# Fitting a nanobody to an Asgard SCP2 domain

How do you grip a surface that sets greasy helical side chains beside charged residues and exposed loop backbone? A binder has to cover the nonpolar parts without stranding polar groups away from water. That is the problem posed by this site on an SCP2 domain-containing protein from the Asgard group.

Target sequence: MSFKEKLEKTAKKVSMFSNLAGPLIGSILPIANSNVFFNIEDGTGCTMEIRDLNIEIKDGRVEPVSLELSGKETNFLDLINGDRSFASAWVNELVSVKGVKNNLLNALVIGMILSM

Starting nanobody (VHH): DVQLVESGGGLVQPGGSLRLSCAASGRTIIGDNMGWFRQAPGKAREFVVAINPFGITRDAVSLEGRFTISRDNAKNTVYLQINSLRPEDTAVYYCASGLPSFAGRIRDEEAYDYWGQGTLVTVSS

Co-folded model of the target and the binder:
Amino acid sequence: MSFKEKLEKTAKKVSMFSNLAGPLIGSILPIANSNVFFNIEDGTGCTMEIRDLNIEIKDGRVEPVSLELSGKETNFLDLINGDRSFASAWVNELVSVKGVKNNLLNALVIGMILSM
Amino acid sequence: DVQLVESGGGLVQPGGSLRLSCAASGRTIIGDNMGWFRQAPGKAREFVVAINPFGITRDAVSLEGRFTISRDNAKNTVYLQINSLRPEDTAVYYCASGLPSFAGRIRDEEAYDYWGQGTLVTVSS
């Protein structure tokens, strides 16, 4: 299963959780509306569109992109399969993050969603 | 006062099935990662299976999918279904809960803040 396909499944589960657990969502996902681009260096990238804690995954880069995560597909798969933490991937430069200066909280929450 | 109380352990025959429960009190678990760990006599405690707030599960590959976690947030309870029991599954099974983190792995004990006292499962040989 590709990273995009796994990300789509995660997005559906997060969106379902947001709809069911509304009062508690702010303690888990304090994330602003945004577009996050996953630059898959050895494949086709995808964009995570976050709107009121509902998440949709689209092919390619869909503007306006506020955060960009870059890495090989296997590195993203290690995150979403739970085999590596986001902090470890970032520190070891297996995944790089552009746009952090203005979006640190969103970057940390996205990393948590990917690797938890 | 946060408590996790495991129940459902006991003596079972090889090839049988068992369902463990973990009732939480003192906090709601809806936003927690919940995990099951086990400790066989004379061995280190090891990861079995976990479930995050979104219902995504992770399991130990060596256990060949015989262990299934589920959660019932309305009852503030998690369950462990153990199928095709083997003598090597004899252990004390611990429930754990912790807040999600970008730095931790759901498979690691360090990701969990609260632990139950455990329930003993004995599989006859």
């Amino acid at each position: 299963m590709s990273f995009k396909e796994k990300l789509e499944k995660t997005a559906k589960k997060v969106s379902m959780f947001s709809n069911l657990a509304g009062p508690l969502i702010g303690s888990i996902l304090p994330i602003a509306n945004s577009n996050v681009f996953f630059n898959i260096e050895d494949g086709t990238g995808c964009t995570m569109e976050i709107r009121d804690l509902n998440i949709e995954i689209k092919d390619g880069r869909v503007e306006p992109v506020s955060l960009e995560l870059s890495g090989k597909e296997t590195n993203f798969l290690d995150l979403i399969n739970g085999d590596r933490s986001f902090a470890s991937a970032w520190v070891n430069e297996l995944v790089s993050v552009k746009g952090v200066k203005n979006n640190l909280l969103n970057a940390l929450v996205i990393g948590m969603i990917l690797s938890m | 006062d946060v408590q996790l109380v495991e129940s459902g352990g006991g003596l079972v025959q090889p090839g049988g099935s068992l369902r463990l429960s973990c009732a939480a009190s003192g906090r709601t678990i809806i936003g927690d990662n919940m995990g099951w760990f086990r400790q066989a006599p004379g061995k280190a405690r090891e990861f079995v299976v976990a479930i995050n707030p979104f219902g995504i599960t992770r399991d130990a590959v060596s256990l060949e999918g015989r262990f299934t976690i589920s959660r019932d947030n309305a009852k503030n309870t998690v369950y462990l279904q153990i199928n095709s029991l083997r003598p090597e599954d004899t252990a004390v099974y611990y429930c754990a809960s912790g807040l999600p983190s970008f730095a931790g792995r759901i498979r690691d004990e360090e990701a969990y803040d609260y632990w139950g006292q455990g329930t003993l499962v004995t599989v006859s040989s």

Numbering runs sequentially along each chain rather than following an antibody scheme. Every structure and binding effect here comes from a prediction model, not from measurement. Each candidate is built on the running best and compared with it.

## 1. R58E

R58E is expected to reduce affinity. In CDR2, binder R58 hydrogen bonds to the backbone of target I80, N81 and M116 and rests against N81 and G82. Glutamate is shorter, negative and unable to donate to backbone carbonyls, which plausibly explains the loss. The model cannot place this candidate reliably, so its new contacts are unknown.

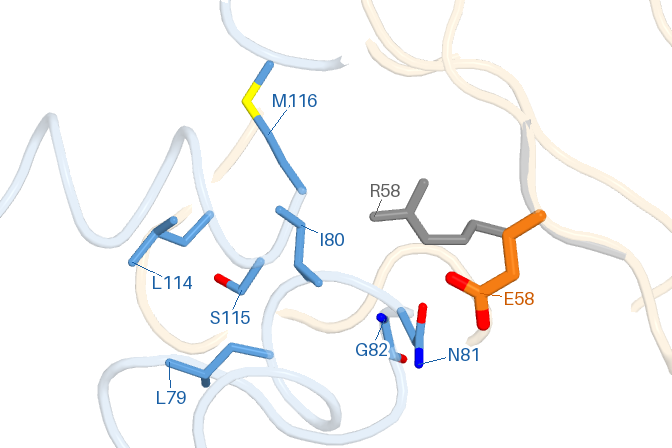
R58E laid onto the earlier pose, with the old side chain gray, the new one orange and target residues, including I80, N81 and M116, blue. The close-ups each come from a single predicted structure, whose polar contacts are dashed; the description keeps to bonds found in a majority of the models.

## 2. S101K + R107P

With S101K + R107P, the nanobody is less likely to bind, by the model. Both positions are in CDR3, where S101 only grazes target M112 and R107 forms a salt bridge with target D83. Proline removes that charge pair and constrains the loop, while lysine brings charge toward a nonpolar residue. The pose is uncertain, and either could be responsible.

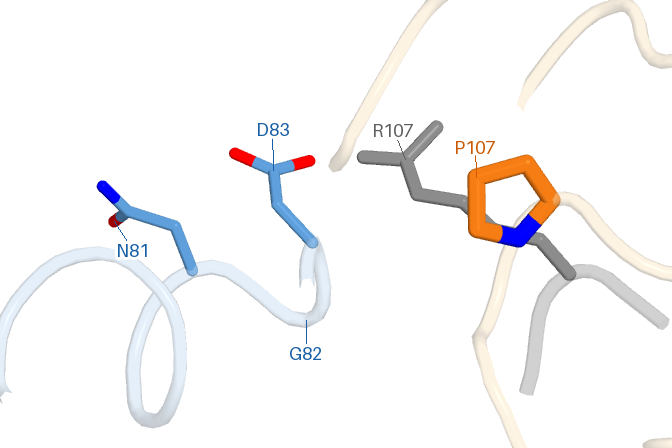
R107P beside target N81, G82 and D83.

## 3. F54W + A103S

F54W + A103S lowers the expected affinity. F54 in CDR2 nestles among target K13, V14, F17, L29, I113 and M116, a largely hydrophobic pocket that tryptophan may overfill. A103 in CDR3 bonds to target S85 through its backbone, which serine could also do. That makes the larger ring my suspect, but no dependable pose confirms it.

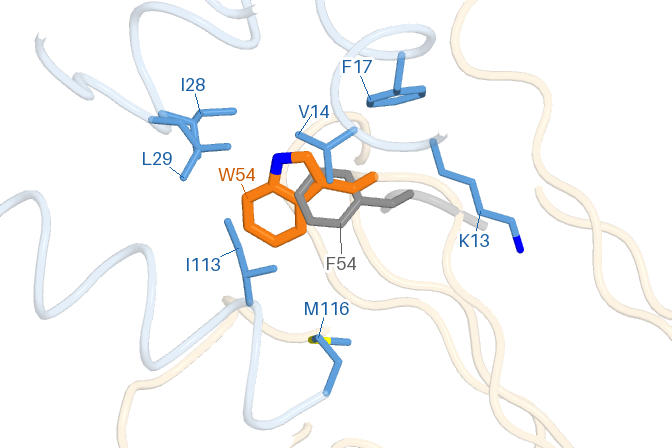
F54W among target K13, V14, F17, L29, I113 and M116.

## 4. N52D + S101L

The model makes N52D + S101L less likely to bind. N52 in CDR2 lies against target M116 and hydrogen bonds to its backbone, and aspartate lacks the amide's donor group. Leucine at 101 might suit nearby target M112, but the docking is too uncertain to show this, and the two effects cannot be separated.

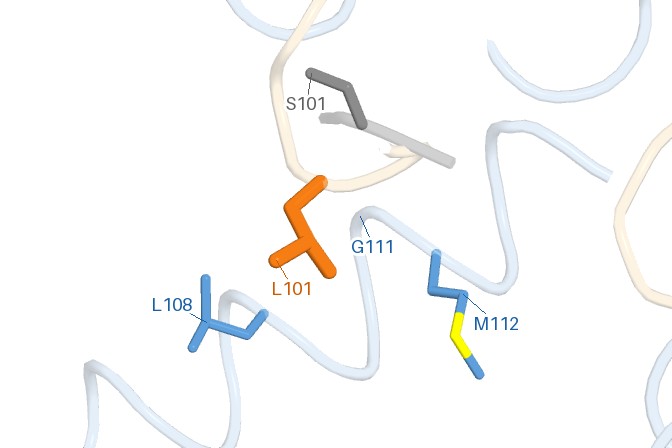
S101L near target L108, G111 and M112.

## 5. R107I

R107I alone is expected to weaken affinity. Isoleucine cannot reproduce the arginine's salt bridge with target D83, and the model finds no convincing placement. This single replacement suggests that the acidic spot wants a charged or polar partner.

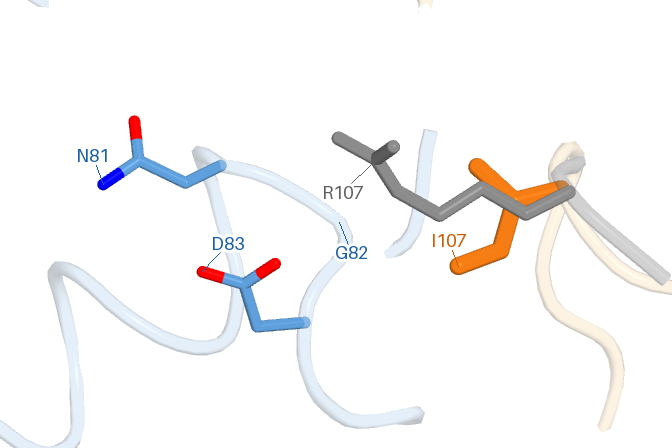
R107I beside target N81, G82 and D83.

## 6. N52D + G98H

Binding is less likely for N52D + G98H, by the model. Aspartate again replaces the amide that bonds to target M116. G98 in CDR3 has no consistent target contact, though histidine could disturb the loop. The pose is unresolved. Two losses involving N52D cast suspicion on it, but it is never tested alone.

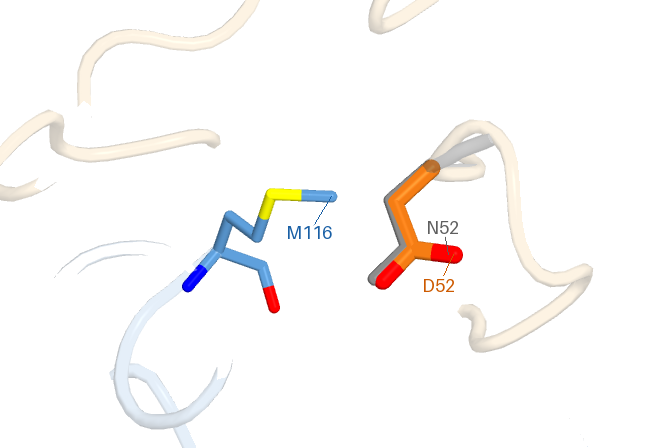
N52D laid onto the earlier pose, next to target M116.

## 7. P100R + R107K

Expected affinity falls with P100R + R107K. P100 in CDR3 sits against target M112 and M116, and arginine trades its rigid, nonpolar ring for a flexible, charged chain. Lysine keeps the positive charge at 107 but may meet target D83 with different geometry. With two changes and no trustworthy pose, lysine's suitability stays open.

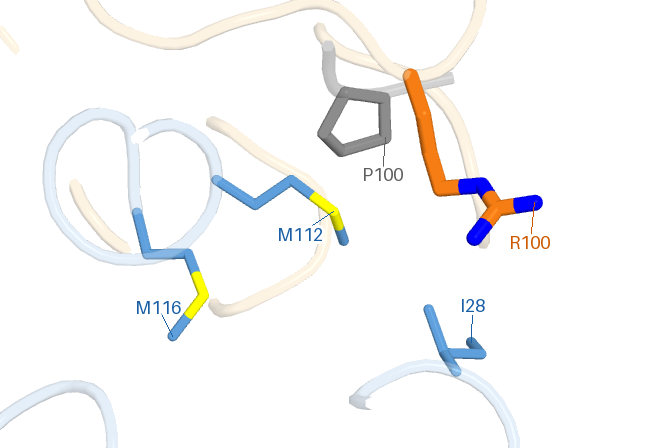
P100R near target I28, M112 and M116.

## 8. G55L + R105F

G55L + R105F is less likely to bind, according to the model. G55 in CDR2 just brushes target K13, and R105 in CDR3 lies against target R84. Leucine may strain a turn that needs glycine's flexibility, or phenylalanine may be too bulky by the target loop. Both are guesses, since the placement is unreliable.

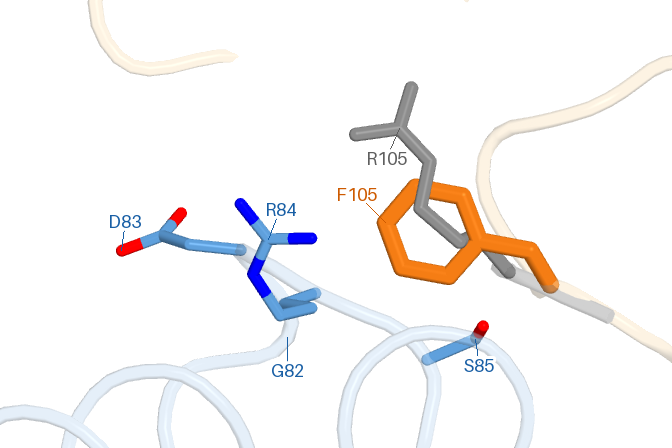
R105F beside target G82, D83, R84 and S85.

## 9. R107D

R107D is expected to reduce affinity. It replaces the positive partner of target D83 with another carboxylate, so attraction presumably becomes repulsion, although the model settles on no clear pose. The starting design remains the running best.

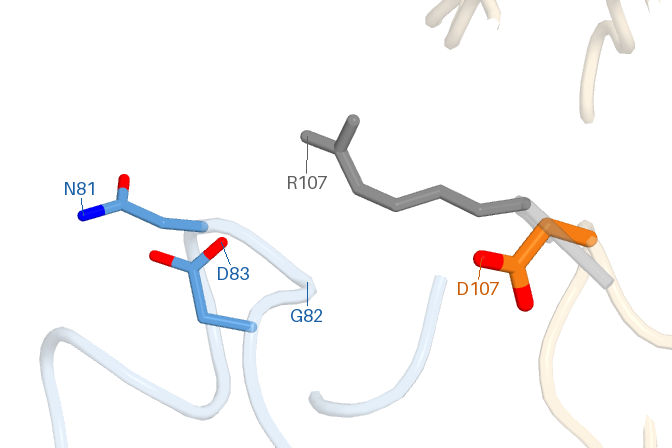
R107D beside target N81, G82 and D83.

## 10. R105T

R105T is expected to enhance affinity by a large margin. The old arginine lies against target R84, putting like charges together. Threonine keeps contact with R84 and adds target S85. I infer that a small, neutral side chain relieves repulsion and fits closer to the loop. Phenylalanine also removes the charge, but it is much larger and came paired with G55L. R105T is carried forward.

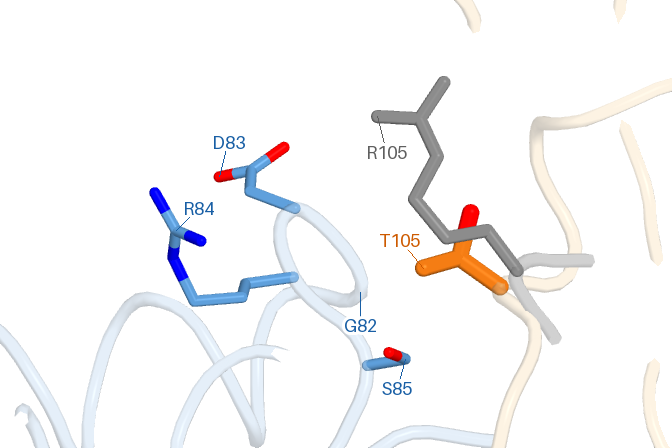
R105T beside target G82, D83, R84 and S85.

## 11. R58H + A103L

Adding R58H + A103L makes binding more likely, by the model. Histidine keeps hydrogen bonds to the backbone of target N81 and M116, while giving up the bond to I80 and the contact with G82. L103 preserves alanine's backbone bond to target S85. These contacts do not explain the gain, and neither replacement can take sole credit. Both join the running best.

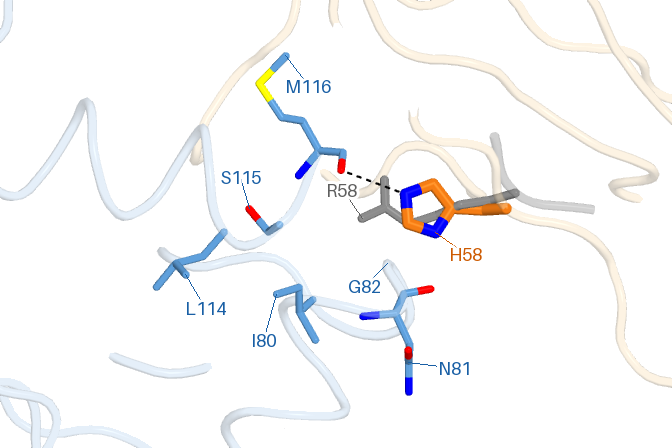
R58H near target I80, N81, G82 and M116.

## 12. H58F

H58F lowers the expected affinity. Phenylalanine rests against target N81, G82 and M116 but cannot make histidine's hydrogen bonds. Binder N52 also loses its bond to M116, while binder I106 gains contact with that residue. Extra packing apparently fails to compensate. Arginine and histidine can donate hydrogen bonds, whereas glutamate and phenylalanine cannot, so position 58 seems to need a donor. Histidine stays.

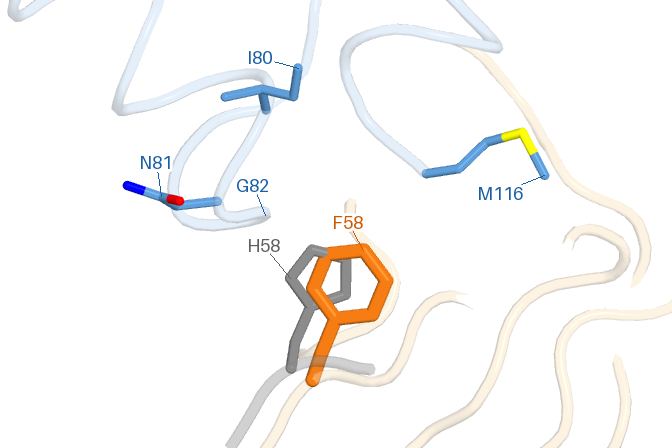
H58F near target I80, N81, G82 and M116.

## 13. G31L + G104V

G31L + G104V is expected to enhance affinity. In CDR1, G31 has no steady contact, whereas leucine reaches target F17 and I28, extending the hydrophobic patch that binder I30 already touches. In CDR3, G104 skims target S85 and S115, and valine skims only S85. Leucine's packing is the visible explanation, though valine could help by stiffening the loop. Both are kept.

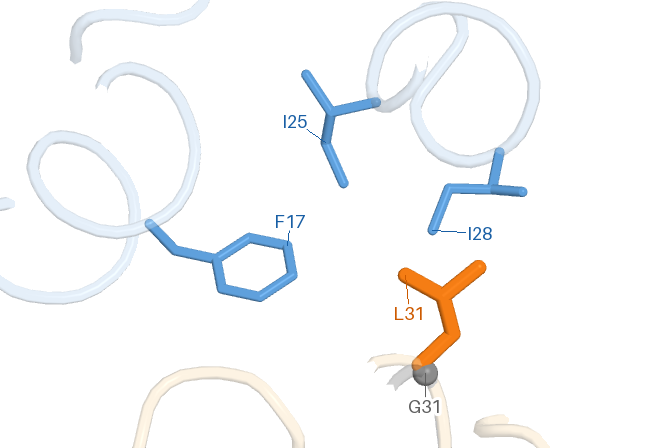
G31L beside target F17, I25 and I28.

## 14. T28S + G98A

T28S + G98A leaves expected affinity essentially unchanged. Neither binder position, 28 in CDR1 or 98 in CDR3, holds a steady target contact before or after. Modest changes seem tolerated there, and the running best stays as it is.

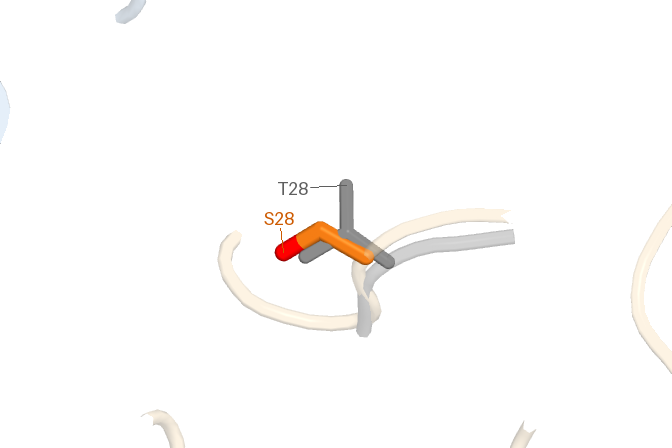
T28S, with no target residue close enough to be drawn.

## 15. S101R + F102G

S101R + F102G is far less likely to bind, by the model. F102 in CDR3 forms backbone-to-backbone hydrogen bonds with target F86 and A87, and its ring sits against F86, L108 and M112. Glycine retains only glancing contacts. It has a backbone too, so the lost bonds suggest that the ring holds this segment in place. R101, like serine, merely grazes target M112. F102G is the likelier cause, though it is not isolated.

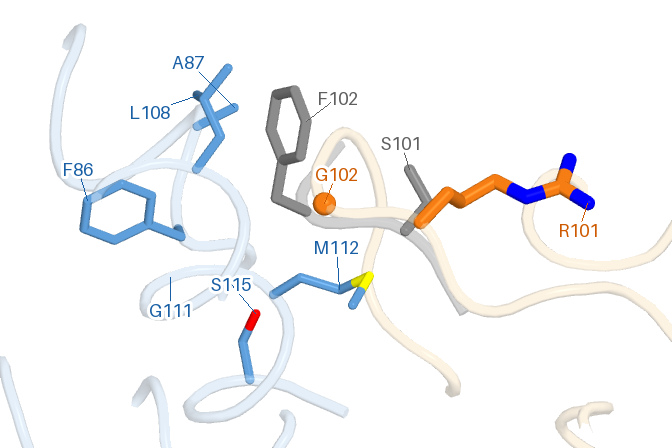
F102G and S101R near target F86, A87, L108 and M112.

## What this target wants

The overall best is candidate 13, carrying G31L + R58H + A103L + G104V + R105T. It has a confidently modelled interface and is far more likely to bind than the start, by the model.

Final sequence: DVQLVESGGGLVQPGGSLRLSCAASGRTIILDNMGWFRQAPGKAREFVVAINPFGITHDAVSLEGRFTISRDNAKNTVYLQINSLRPEDTAVYYCASGLPSFLVTIRDEEAYDYWGQGTLVTVSS

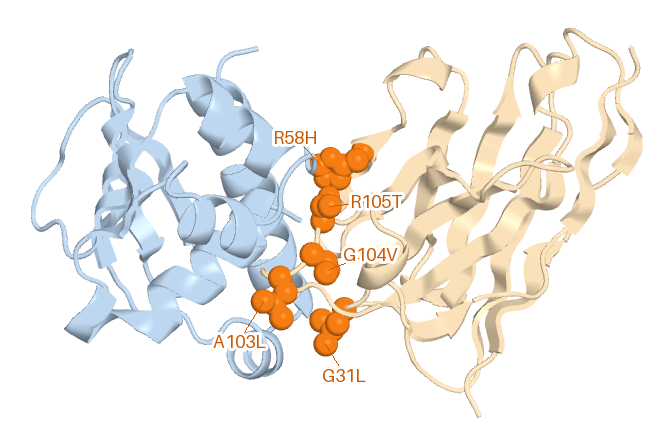
The final complex, with the target pale blue, the binder pale orange and side chains that differ from the start as orange spheres.

The predictions favor nonpolar side chains over the target's hydrophobic surface. Binder F54 occupies the pocket around target V14, F17 and L29, flanked by binder I30, L31, P53 and I56. Binder P100 covers target M112 and M116, while F102 lies against target F86, L108 and M112. The backbones of binder 102 and 103 bond to the target's S85 to A87 stretch.

At the polar edge, they favor a donor such as histidine at binder 58 and asparagine at 52, facing the target backbone at N81 and M116. Arginine at 107 pairs with target D83 and, in the final model, also bonds to the backbone of N81 and G82. Position 105 favors small, neutral threonine, which ends up bonding to the backbone of target G82.

The clearest things to avoid are acidic or purely hydrophobic side chains at 58 and 107, and arginine at 105 beside target R84. The predictions also argue against removing the ring at 102, enlarging 54, or charging 52 or 100, although those warnings rest on paired replacements.